Side-chain substitutions in a minibinder against a nuclear transport factor 2 family protein

The target is a nuclear transport factor 2 family protein from Bacteroidota.

Target sequence: MATNTHLLKKISEEFAKGNLEFSRDYLADDVKWSILGNDTIIGKEQVLEVSKMLQLQSFPVITIKNVVSEGDFVIVESTGEAKTKNGKPYNQTYCDVFWFNNENLQEITTYLDTVLIKEALADS

Starting binder sequence: NSSSSRRRSRRRRIYYIVYQLLFLPGYLSGNFSDEQVARARVAGNELLNAMASGEIPSPDSEEEDEDSEDYKKVEALLKKYGFTIDDFELQ

Co-folded model of the target and the binder:
Amino acid sequence: MATNTHLLKKISEEFAKGNLEFSRDYLADDVKWSILGNDTIIGKEQVLEVSKMLQLQSFPVITIKNVVSEGDFVIVESTGEAKTKNGKPYNQTYCDVFWFNNENLQEITTYLDTVLIKEALADS
Amino acid sequence: NSSSSRRRSRRRRIYYIVYQLLFLPGYLSGNFSDEQVARARVAGNELLNAMASGEIPSPDSEEEDEDSEDYKKVEALLKKYGFTIDDFELQ
Repeated sequence: MATNTHLLKKISEEFAKGNLEFSRDYLADDVKWSILGNDTIIGKEQVLEVSKMLQLQSFPVITIKNVVSEGDFVIVESTGEAKTKNGKPYNQTYCDVFWFNNENLQEITTYLDTVLIKEALADS
Repeated sequence: NSSSSRRRSRRRRIYYIVYQLLFLPGYLSGNFSDEQVARARVAGNELLNAMASGEIPSPDSEEEDEDSEDYKKVEALLKKYGFTIDDFELQ
């Protein structure tokens, strides 16, 4: 099956960077977002709300490191660079796995360093 | 227009509560038990659904809402699961 690989990569990259303006039109109504260590978020509007929460904290610009696609999957490796309240670096790494049904983003799985989050909170 | 500033501050507090419930329940306000963490995850999902449906305004809502009503809805939902606003760190 011929897949519009450029479009799928674009959707995935924009979602990973938090650009909801582009990505929202491609989210399936029953999309699932599983973030390691958390319950799965289900639903287009629920996914959009969580993405808004993550962006509103003035998180650093996400830097895309690698994008790989195969069939209906796209994998995006990225980093987000920030500082704690005490000015200590907080540099998270992400691996996002996107699965598409045609051009509809149906499943998102995010892997990140949960220990790093716990340590950043302890440095308050 | 000082009431607008207070409303934005309350939405930031609601946002932090939902974020803590969804992503940081094991670290919330100190030593939550495993049972409290489980209840926090359920509460967080219910709050998220309320924001997604518009029952509680999204943190980035541009429309002005009744200040105390939104906060009361959050307090009521937290109480349903055995929490208070004071259980969470607010920014």

All structures and effects on binding described here are computed predictions, not measurements.

Round one puts glutamine in place of the binder's Leu48. Relative to the incumbent (the best design so far, here the starting one), the variant probably binds far worse. Leu48, in the third helix, rests against the target's Gln46, Glu49 and Val50, whereas the glutamine variant cannot be placed on the target with confidence. Glutamine is similar in size but ends in a polar amide, which suggests that this site needs a hydrocarbon surface.

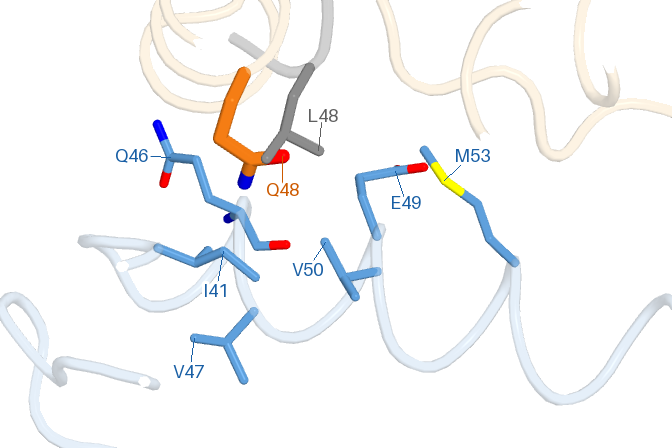
Glutamine (orange) in place of Leu48 (gray), laid onto the earlier pose, with target residues including Gln46, Glu49 and Val50 in blue. Throughout, dashed lines are the polar contacts of just the one model drawn; the discussion ignores those that don't recur across predictions.

Round two introduces arginine in place of Tyr16 and aspartate in place of Ser58. Together they are predicted to tighten binding, and the variant becomes the incumbent. Position 16 only grazes the target's Gln57 with either side chain. In the binder's loop, Ser58 donates or accepts a hydrogen bond with the target's Glu49; Asp58 instead packs against the target's Lys52 and forms a salt bridge with it, while the binder's Asp60 stops packing there. The new ion pair may outweigh the repulsion from nearby Glu49, but neither substitution can be credited separately.

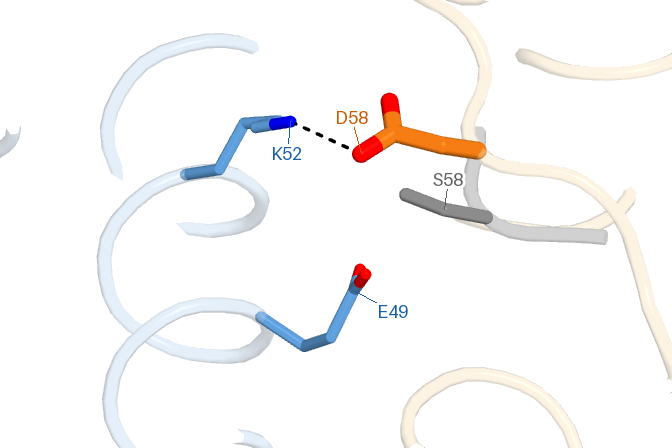
Aspartate in place of Ser58, with the target's Glu49 and Lys52.

Round three evaluates isoleucine in place of Met51, and the result is modelled as a far looser binder than the incumbent. From the third helix, Met51 reaches the target's Met53; the shorter, branched isoleucine meets Glu49 instead. The binder's Leu22 also leaves Met53, Tyr15 leaves Lys52, and Tyr27 loses a hydrogen bond to the backbone of the target's Leu36. Asp60 gains contact with the target's Leu56, apparently too little compensation in this design. Methionine stays.

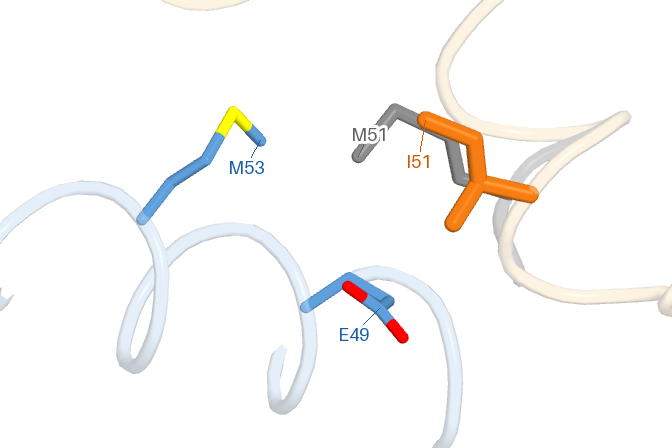
Isoleucine in place of Met51, with the target's Glu49 and Met53.

In round four, with glutamine in place of Leu24 and isoleucine in place of Pro59, the computed interaction gains strength, and both substitutions are carried forward. Both lie in binder loops. Leu24 has no lasting contact with the target, but Gln24 lies against its Leu121. Pro59 brushes the target's Leu56, while Ile59 makes no consistent contact in this model. Meanwhile the binder's Tyr27 gives up its hydrogen bonds to the target's Leu36 backbone and Asn38, and its packing on Asn38. This mixed exchange does not clearly explain the gain or assign it to either substitution.

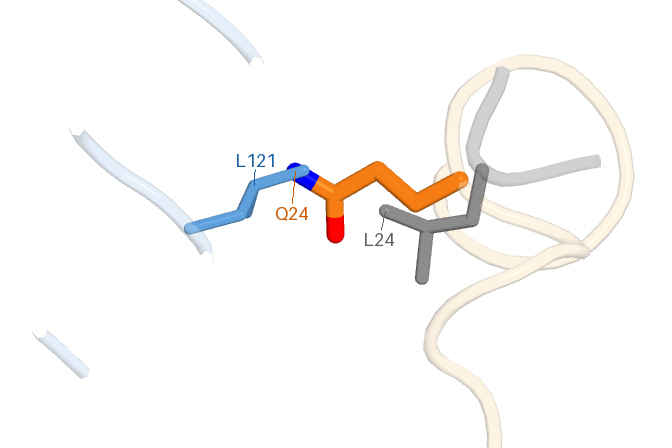
Glutamine in place of Leu24, with the target's Leu121.

Carrying serine in place of Asp65, the binder of round five is probably stronger than the incumbent, and replaces it. Neither side chain at this loop position holds a contact with the target. Removing a negative charge from an acidic stretch could alter the loop's conformation or ease repulsion from an acidic target, but the contacts themselves offer no explanation.

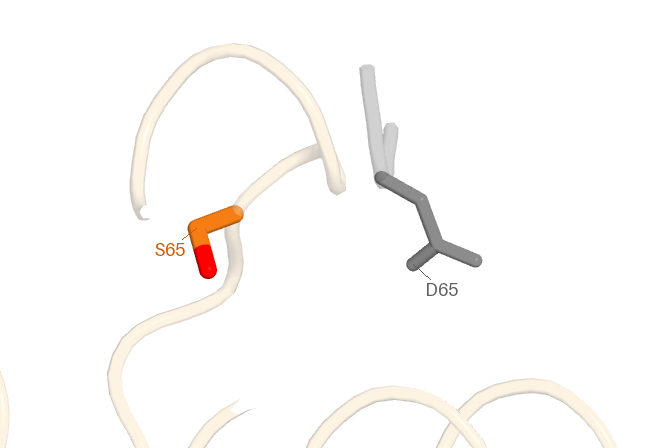
Serine in place of Asp65, with the old binder laid onto the new pose and no target residue close enough to draw.

In round six, the variant with leucine in place of Ile17 probably binds about as well as the incumbent, which is retained. This position in the first helix does not engage the target with either residue, so an exchange of hydrophobic isomers would be expected to matter little.

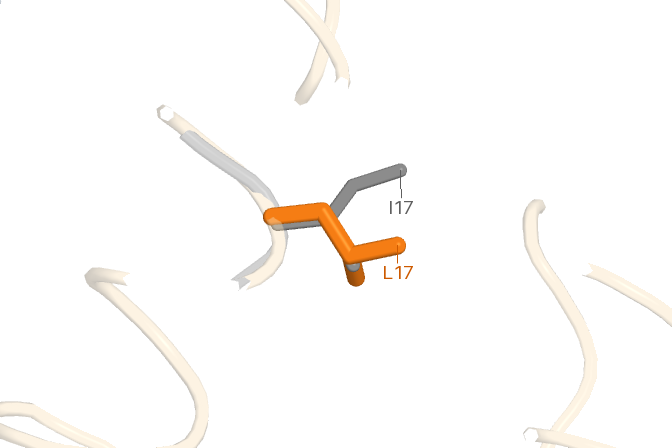
Leucine in place of Ile17, with no target residue near enough to show.

Engineered into the incumbent in round seven, serine in place of Arg41 loosens predicted binding and is not kept. Arg41, in the third helix, lightly touches the target's Gly37 and Asp39; serine keeps only a faint contact with Asp39. Elsewhere the binder's Arg11 gains a salt bridge to the target's Glu49, Asp58 moves away from that like charge, and Phe23 reaches Met53, but Leu22 loses Met53 and Met51 loses Glu49. A long, positive side chain near Asp39 plausibly helps even without close contact, although the wider rearrangement clouds that inference.

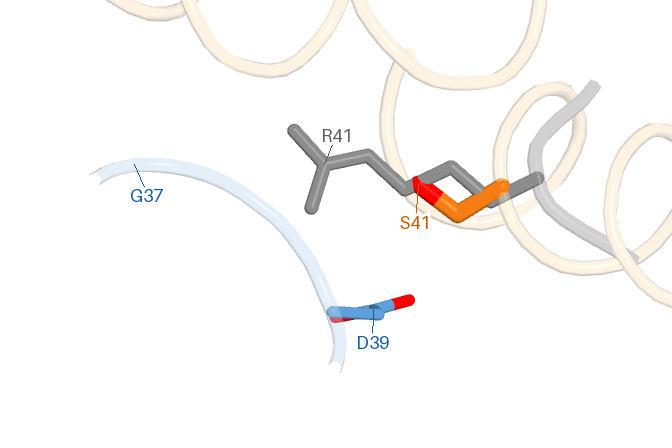
Serine in place of Arg41, with the target's Gly37 and Asp39.

Round eight tests tyrosine in place of Arg16 with glycine in place of Phe23. The resulting binder is predicted to be far looser, and is set aside. No reliable bound arrangement emerges. In the incumbent, Arg16 merely skims the target's Gln57, whereas Phe23 packs against its Ile35, Asn38, Val50 and Leu54. Glycine removes the whole ring from this largely hydrophobic patch and is also a poor helix former. Since Tyr16 is simply the starting residue restored, glycine is the likelier cause, though it is not tested alone.

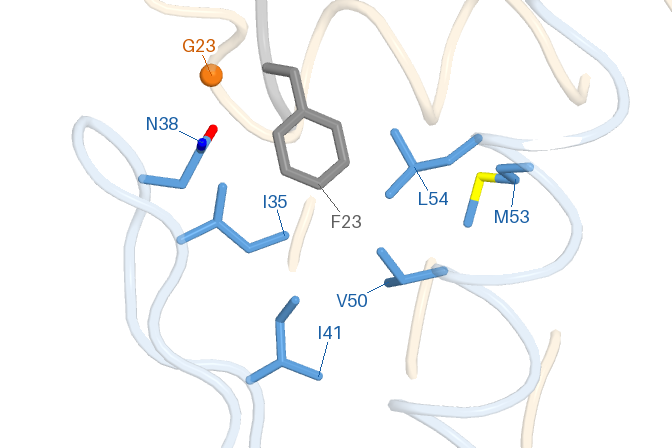
Glycine in place of Phe23, with target residues including Ile35, Asn38, Val50 and Leu54.

In round nine, with tyrosine in place of Leu48, the modelled interaction loses a great deal of strength, and leucine stays. The fit against the target's Gln46, Glu49 and Val50 again gives way to a complex too uncertain to interpret. Tyrosine offers ample hydrophobic surface, but as a large, rigid ring with a polar tip. Taken with the glutamine result, this suggests a site that selects for both nonpolar character and a compact shape.

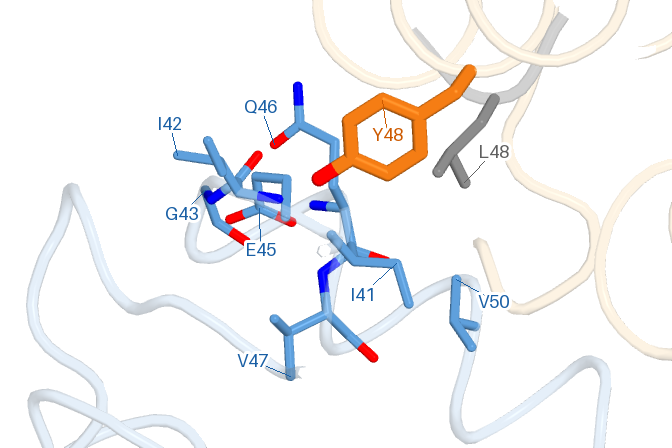
Tyrosine in place of Leu48, laid onto the earlier pose, with target residues including Ile41, Gln46 and Val50.

Carrying proline in place of Val18, the binder of round ten is probably far weaker, and is dropped. Proline touches the target's Met53 as valine does, but the binder shifts on the target. Its Tyr15 loses a hydrogen bond to Glu49 and its packing on Leu56, and its Phe23 leaves Leu54. Proline lacks the backbone amide hydrogen that a helix needs, so it likely distorts the first helix and displaces contact residues on either side.

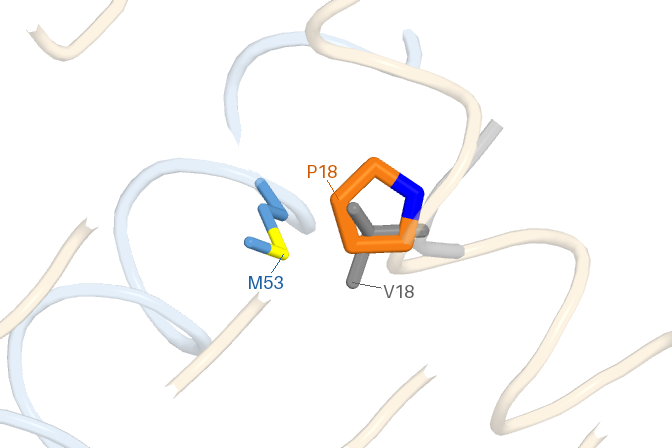
Proline in place of Val18, with the target's Met53.

In round eleven, the variant with phenylalanine in place of Ile59 probably binds far worse than the incumbent, which stands. In the incumbent as now modelled, Ile59 packs against the target's Leu56. Phenylalanine misses that partner and only grazes Lys52, and the salt bridge from the binder's Glu89 to the target's Lys85 disappears. The ring may be too bulky to sit where isoleucine or the original proline does.

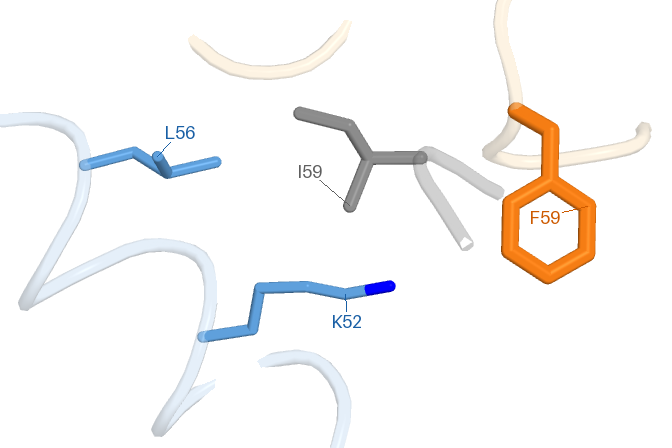
Phenylalanine in place of Ile59, with the target's Lys52 and Leu56.

Round twelve brings phenylalanine in place of Tyr27 and serine in place of Asp58. The pair roughly preserves predicted binding, so the incumbent is unchanged. Either ring at position 27, in the second helix, packs against the target's Leu121. Ser58 trades the salt bridge with the target's Lys52 for a hydrogen bond, and gives up both packing against Glu49 and the like-charge encounter with it. The lost attraction and the relieved repulsion may roughly cancel.

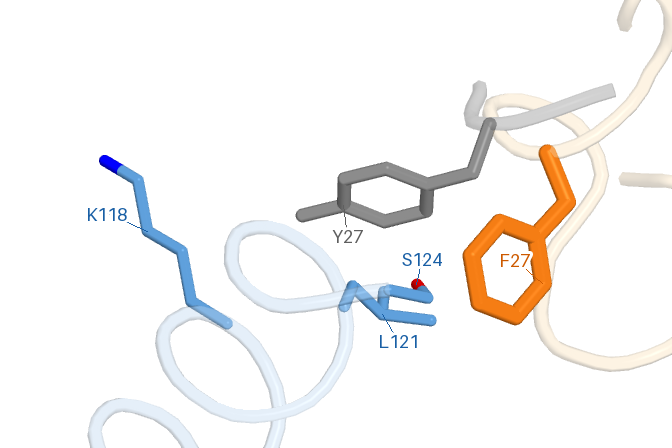
Phenylalanine in place of Tyr27, with the target's Lys118, Leu121 and Ser124.

Round thirteen evaluates phenylalanine in place of Leu22, giving what is computed to be a far looser binder, which is not kept. Leu22 packs on the target's Met53 from the first helix; phenylalanine lies against Ile41 instead. The binder's Tyr15, Tyr27 and Asp58 lose their packing on the target's Leu56, Leu121 and Glu49, respectively. Such scattered losses suggest that the larger side chain is accommodated only by unsettling the rest of the interface.

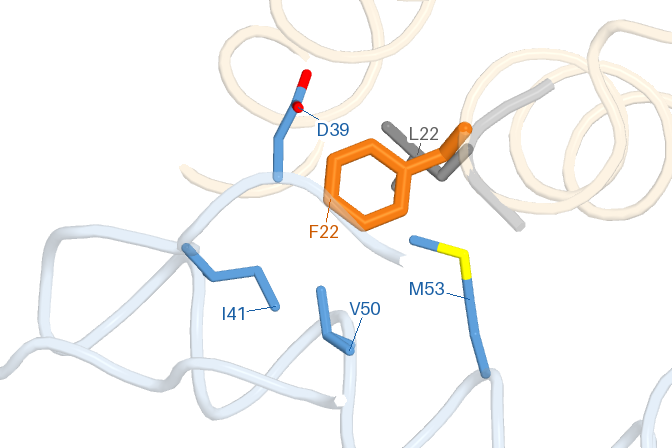
Phenylalanine in place of Leu22, with target residues including Ile41 and Met53.

In round fourteen, with phenylalanine in place of Tyr27 alone, the predicted interaction keeps about the same strength, and tyrosine is retained. This time the ring has no persistent contact with the target's Leu121, so neither that contact nor the hydroxyl appears essential. Read alongside round twelve, the result also implies that serine and aspartate serve about equally at binder position 58 in this background.

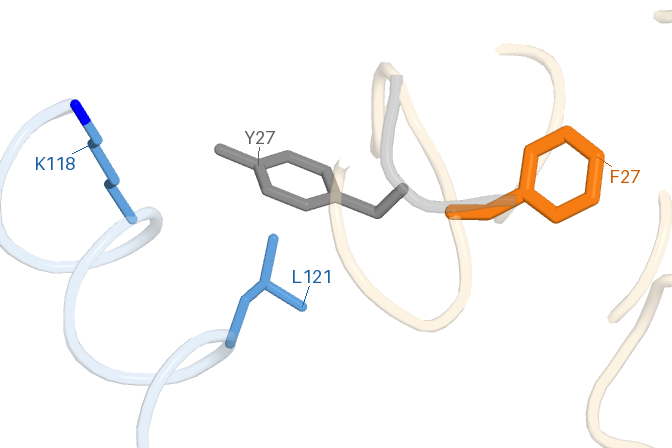
Phenylalanine in place of Tyr27, with the target's Lys118 and Leu121.

Carrying alanine in place of Ser5 and lysine in place of Arg41, the binder of round fifteen is probably little different from the incumbent, and neither substitution is adopted. Position 5 stays clear of the target. Lys41 loses arginine's glancing contact with the target's Gly37 but still brushes Asp39. Set beside the serine result, this is consistent with a preference for length and positive charge, with no special need for the guanidinium group.

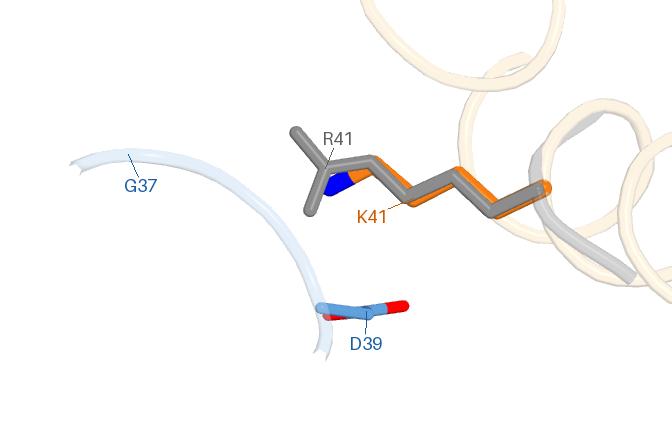
Lysine in place of Arg41, with the target's Gly37 and Asp39.

In round sixteen, the variant with alanine in place of Tyr15 and tryptophan in place of Val18 probably binds far worse, and is discarded. Tyr15 hydrogen-bonds to the target's Glu49 and lies across Lys52, Met53 and Leu56; alanine keeps only Leu56. Trp18 adds the target's Val50 to valine's contact with Met53. However, the binder's Leu22 loses Met53, Asp58 stops packing on Glu49, and Asp60 loses its salt bridge to Lys52. The missing tyrosine, crowding by tryptophan, or both could be responsible.

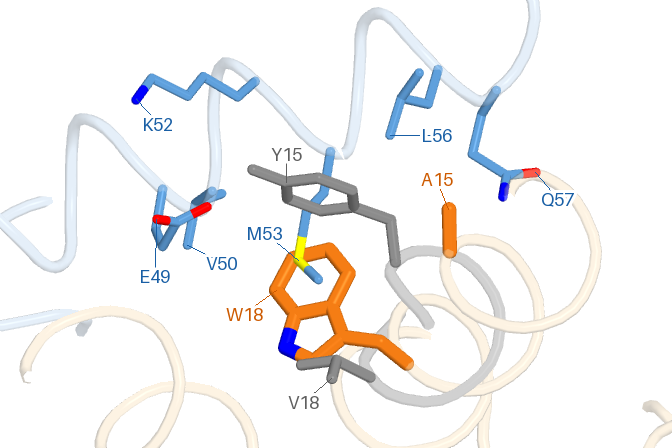
Alanine in place of Tyr15 and tryptophan in place of Val18, with target residues including Glu49, Val50, Lys52, Met53 and Leu56.

Engineered into the incumbent in round seventeen, tryptophan in place of Phe23 greatly loosens predicted binding, so phenylalanine stays. Tryptophan retains the contacts with the target's Ile35, Asn38, Val50 and Leu54 and even reaches Met53, which the binder's Leu22 no longer touches. The contacts alone hardly account for so large a loss. The indole may overfill a space that suits a phenyl ring, in which case touching more residues does not mean fitting better.

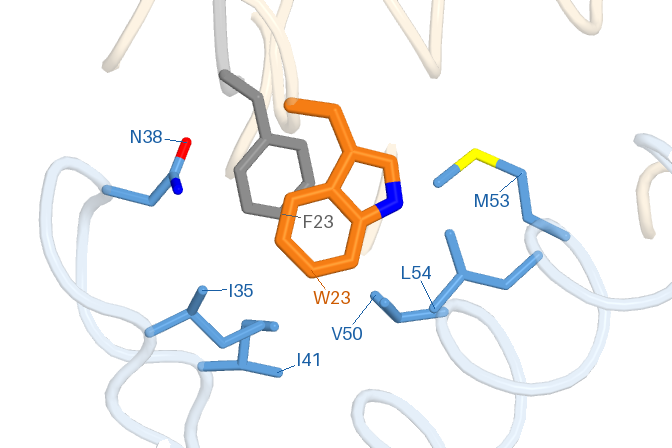
Tryptophan in place of Phe23, with target residues including Ile35, Asn38, Val50, Met53 and Leu54.

Round eighteen evaluates isoleucine in place of Met51 again. The resulting binder is predicted to be tighter than the incumbent, and takes its place. Both side chains pack against the target's Glu49, while the binder's Tyr19 and Leu22 lose contact with Met53, so the contacts do not explain the gain. The background has changed since round three, with Gln24, Ile59 and Ser65 now present, and Met51 no longer reaches the target's Met53. Isoleucine may therefore have less to forfeit. A substitution's predicted value can depend on the design that receives it.

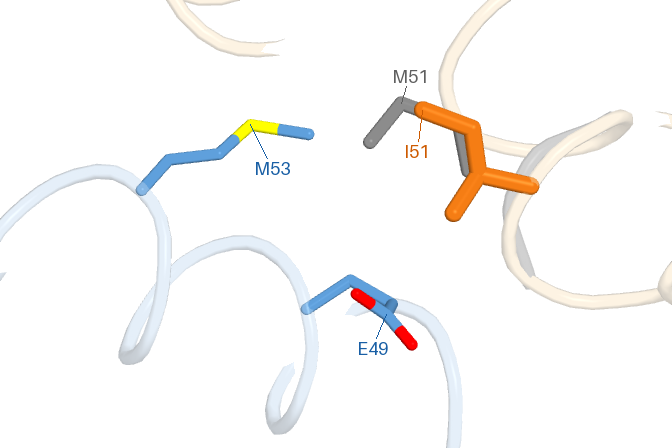
Isoleucine in place of Met51, with the target's Glu49 and Met53.

This variant is the best design overall. It carries Arg16, Gln24, Ile51, Asp58, Ile59 and Ser65, has a confidently modelled interface, and is predicted to bind far better than the starting design.

Final binder sequence: NSSSSRRRSRRRRIYRIVYQLLFQPGYLSGNFSDEQVARARVAGNELLNAIASGEIPDIDSEEESEDSEDYKKVEALLKKYGFTIDDFELQ

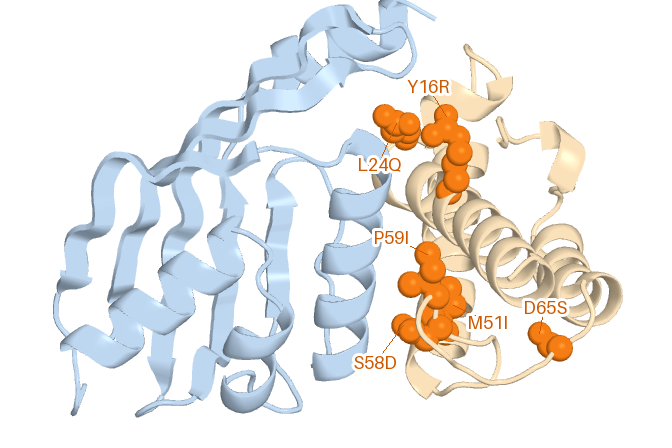
The final complex, with the target in pale blue, the binder in pale orange and the side chains that differ from the start as orange spheres.

Against this target, the predictions favor a closely fitted hydrophobic centre. They favor phenylalanine at binder position 23, against the target's Ile35, Asn38, Val50 and Leu54, and leucine at 48, against Gln46 and Val50. The binder's Tyr15 and Val18 cover the target's Met53, with the tyrosine also reaching Leu56 and hydrogen-bonding to Glu49. Aliphatic side chains suit positions 22 and 59, although Leu22 has no steady target contact in the final model, and isoleucine suits 51 only in the later background.

At the rim, the models favor a long basic residue at binder position 41, where arginine finally forms a salt bridge with the target's Asp39 and a hydrogen bond to the Gly37 backbone. Aspartate or serine at 58 can engage the target's Lys52. The binder's Asp60 and Glu89 pair with the target's Lys52 and Lys85, and its Asn49 hydrogen-bonds to Gln46, though none of these three is tested by substitution. The predictions disfavor proline within the first helix, glutamine or tyrosine at 48, larger rings at 22, 23 or 59, and variants that strip the aromatic side chain from 15 or 23.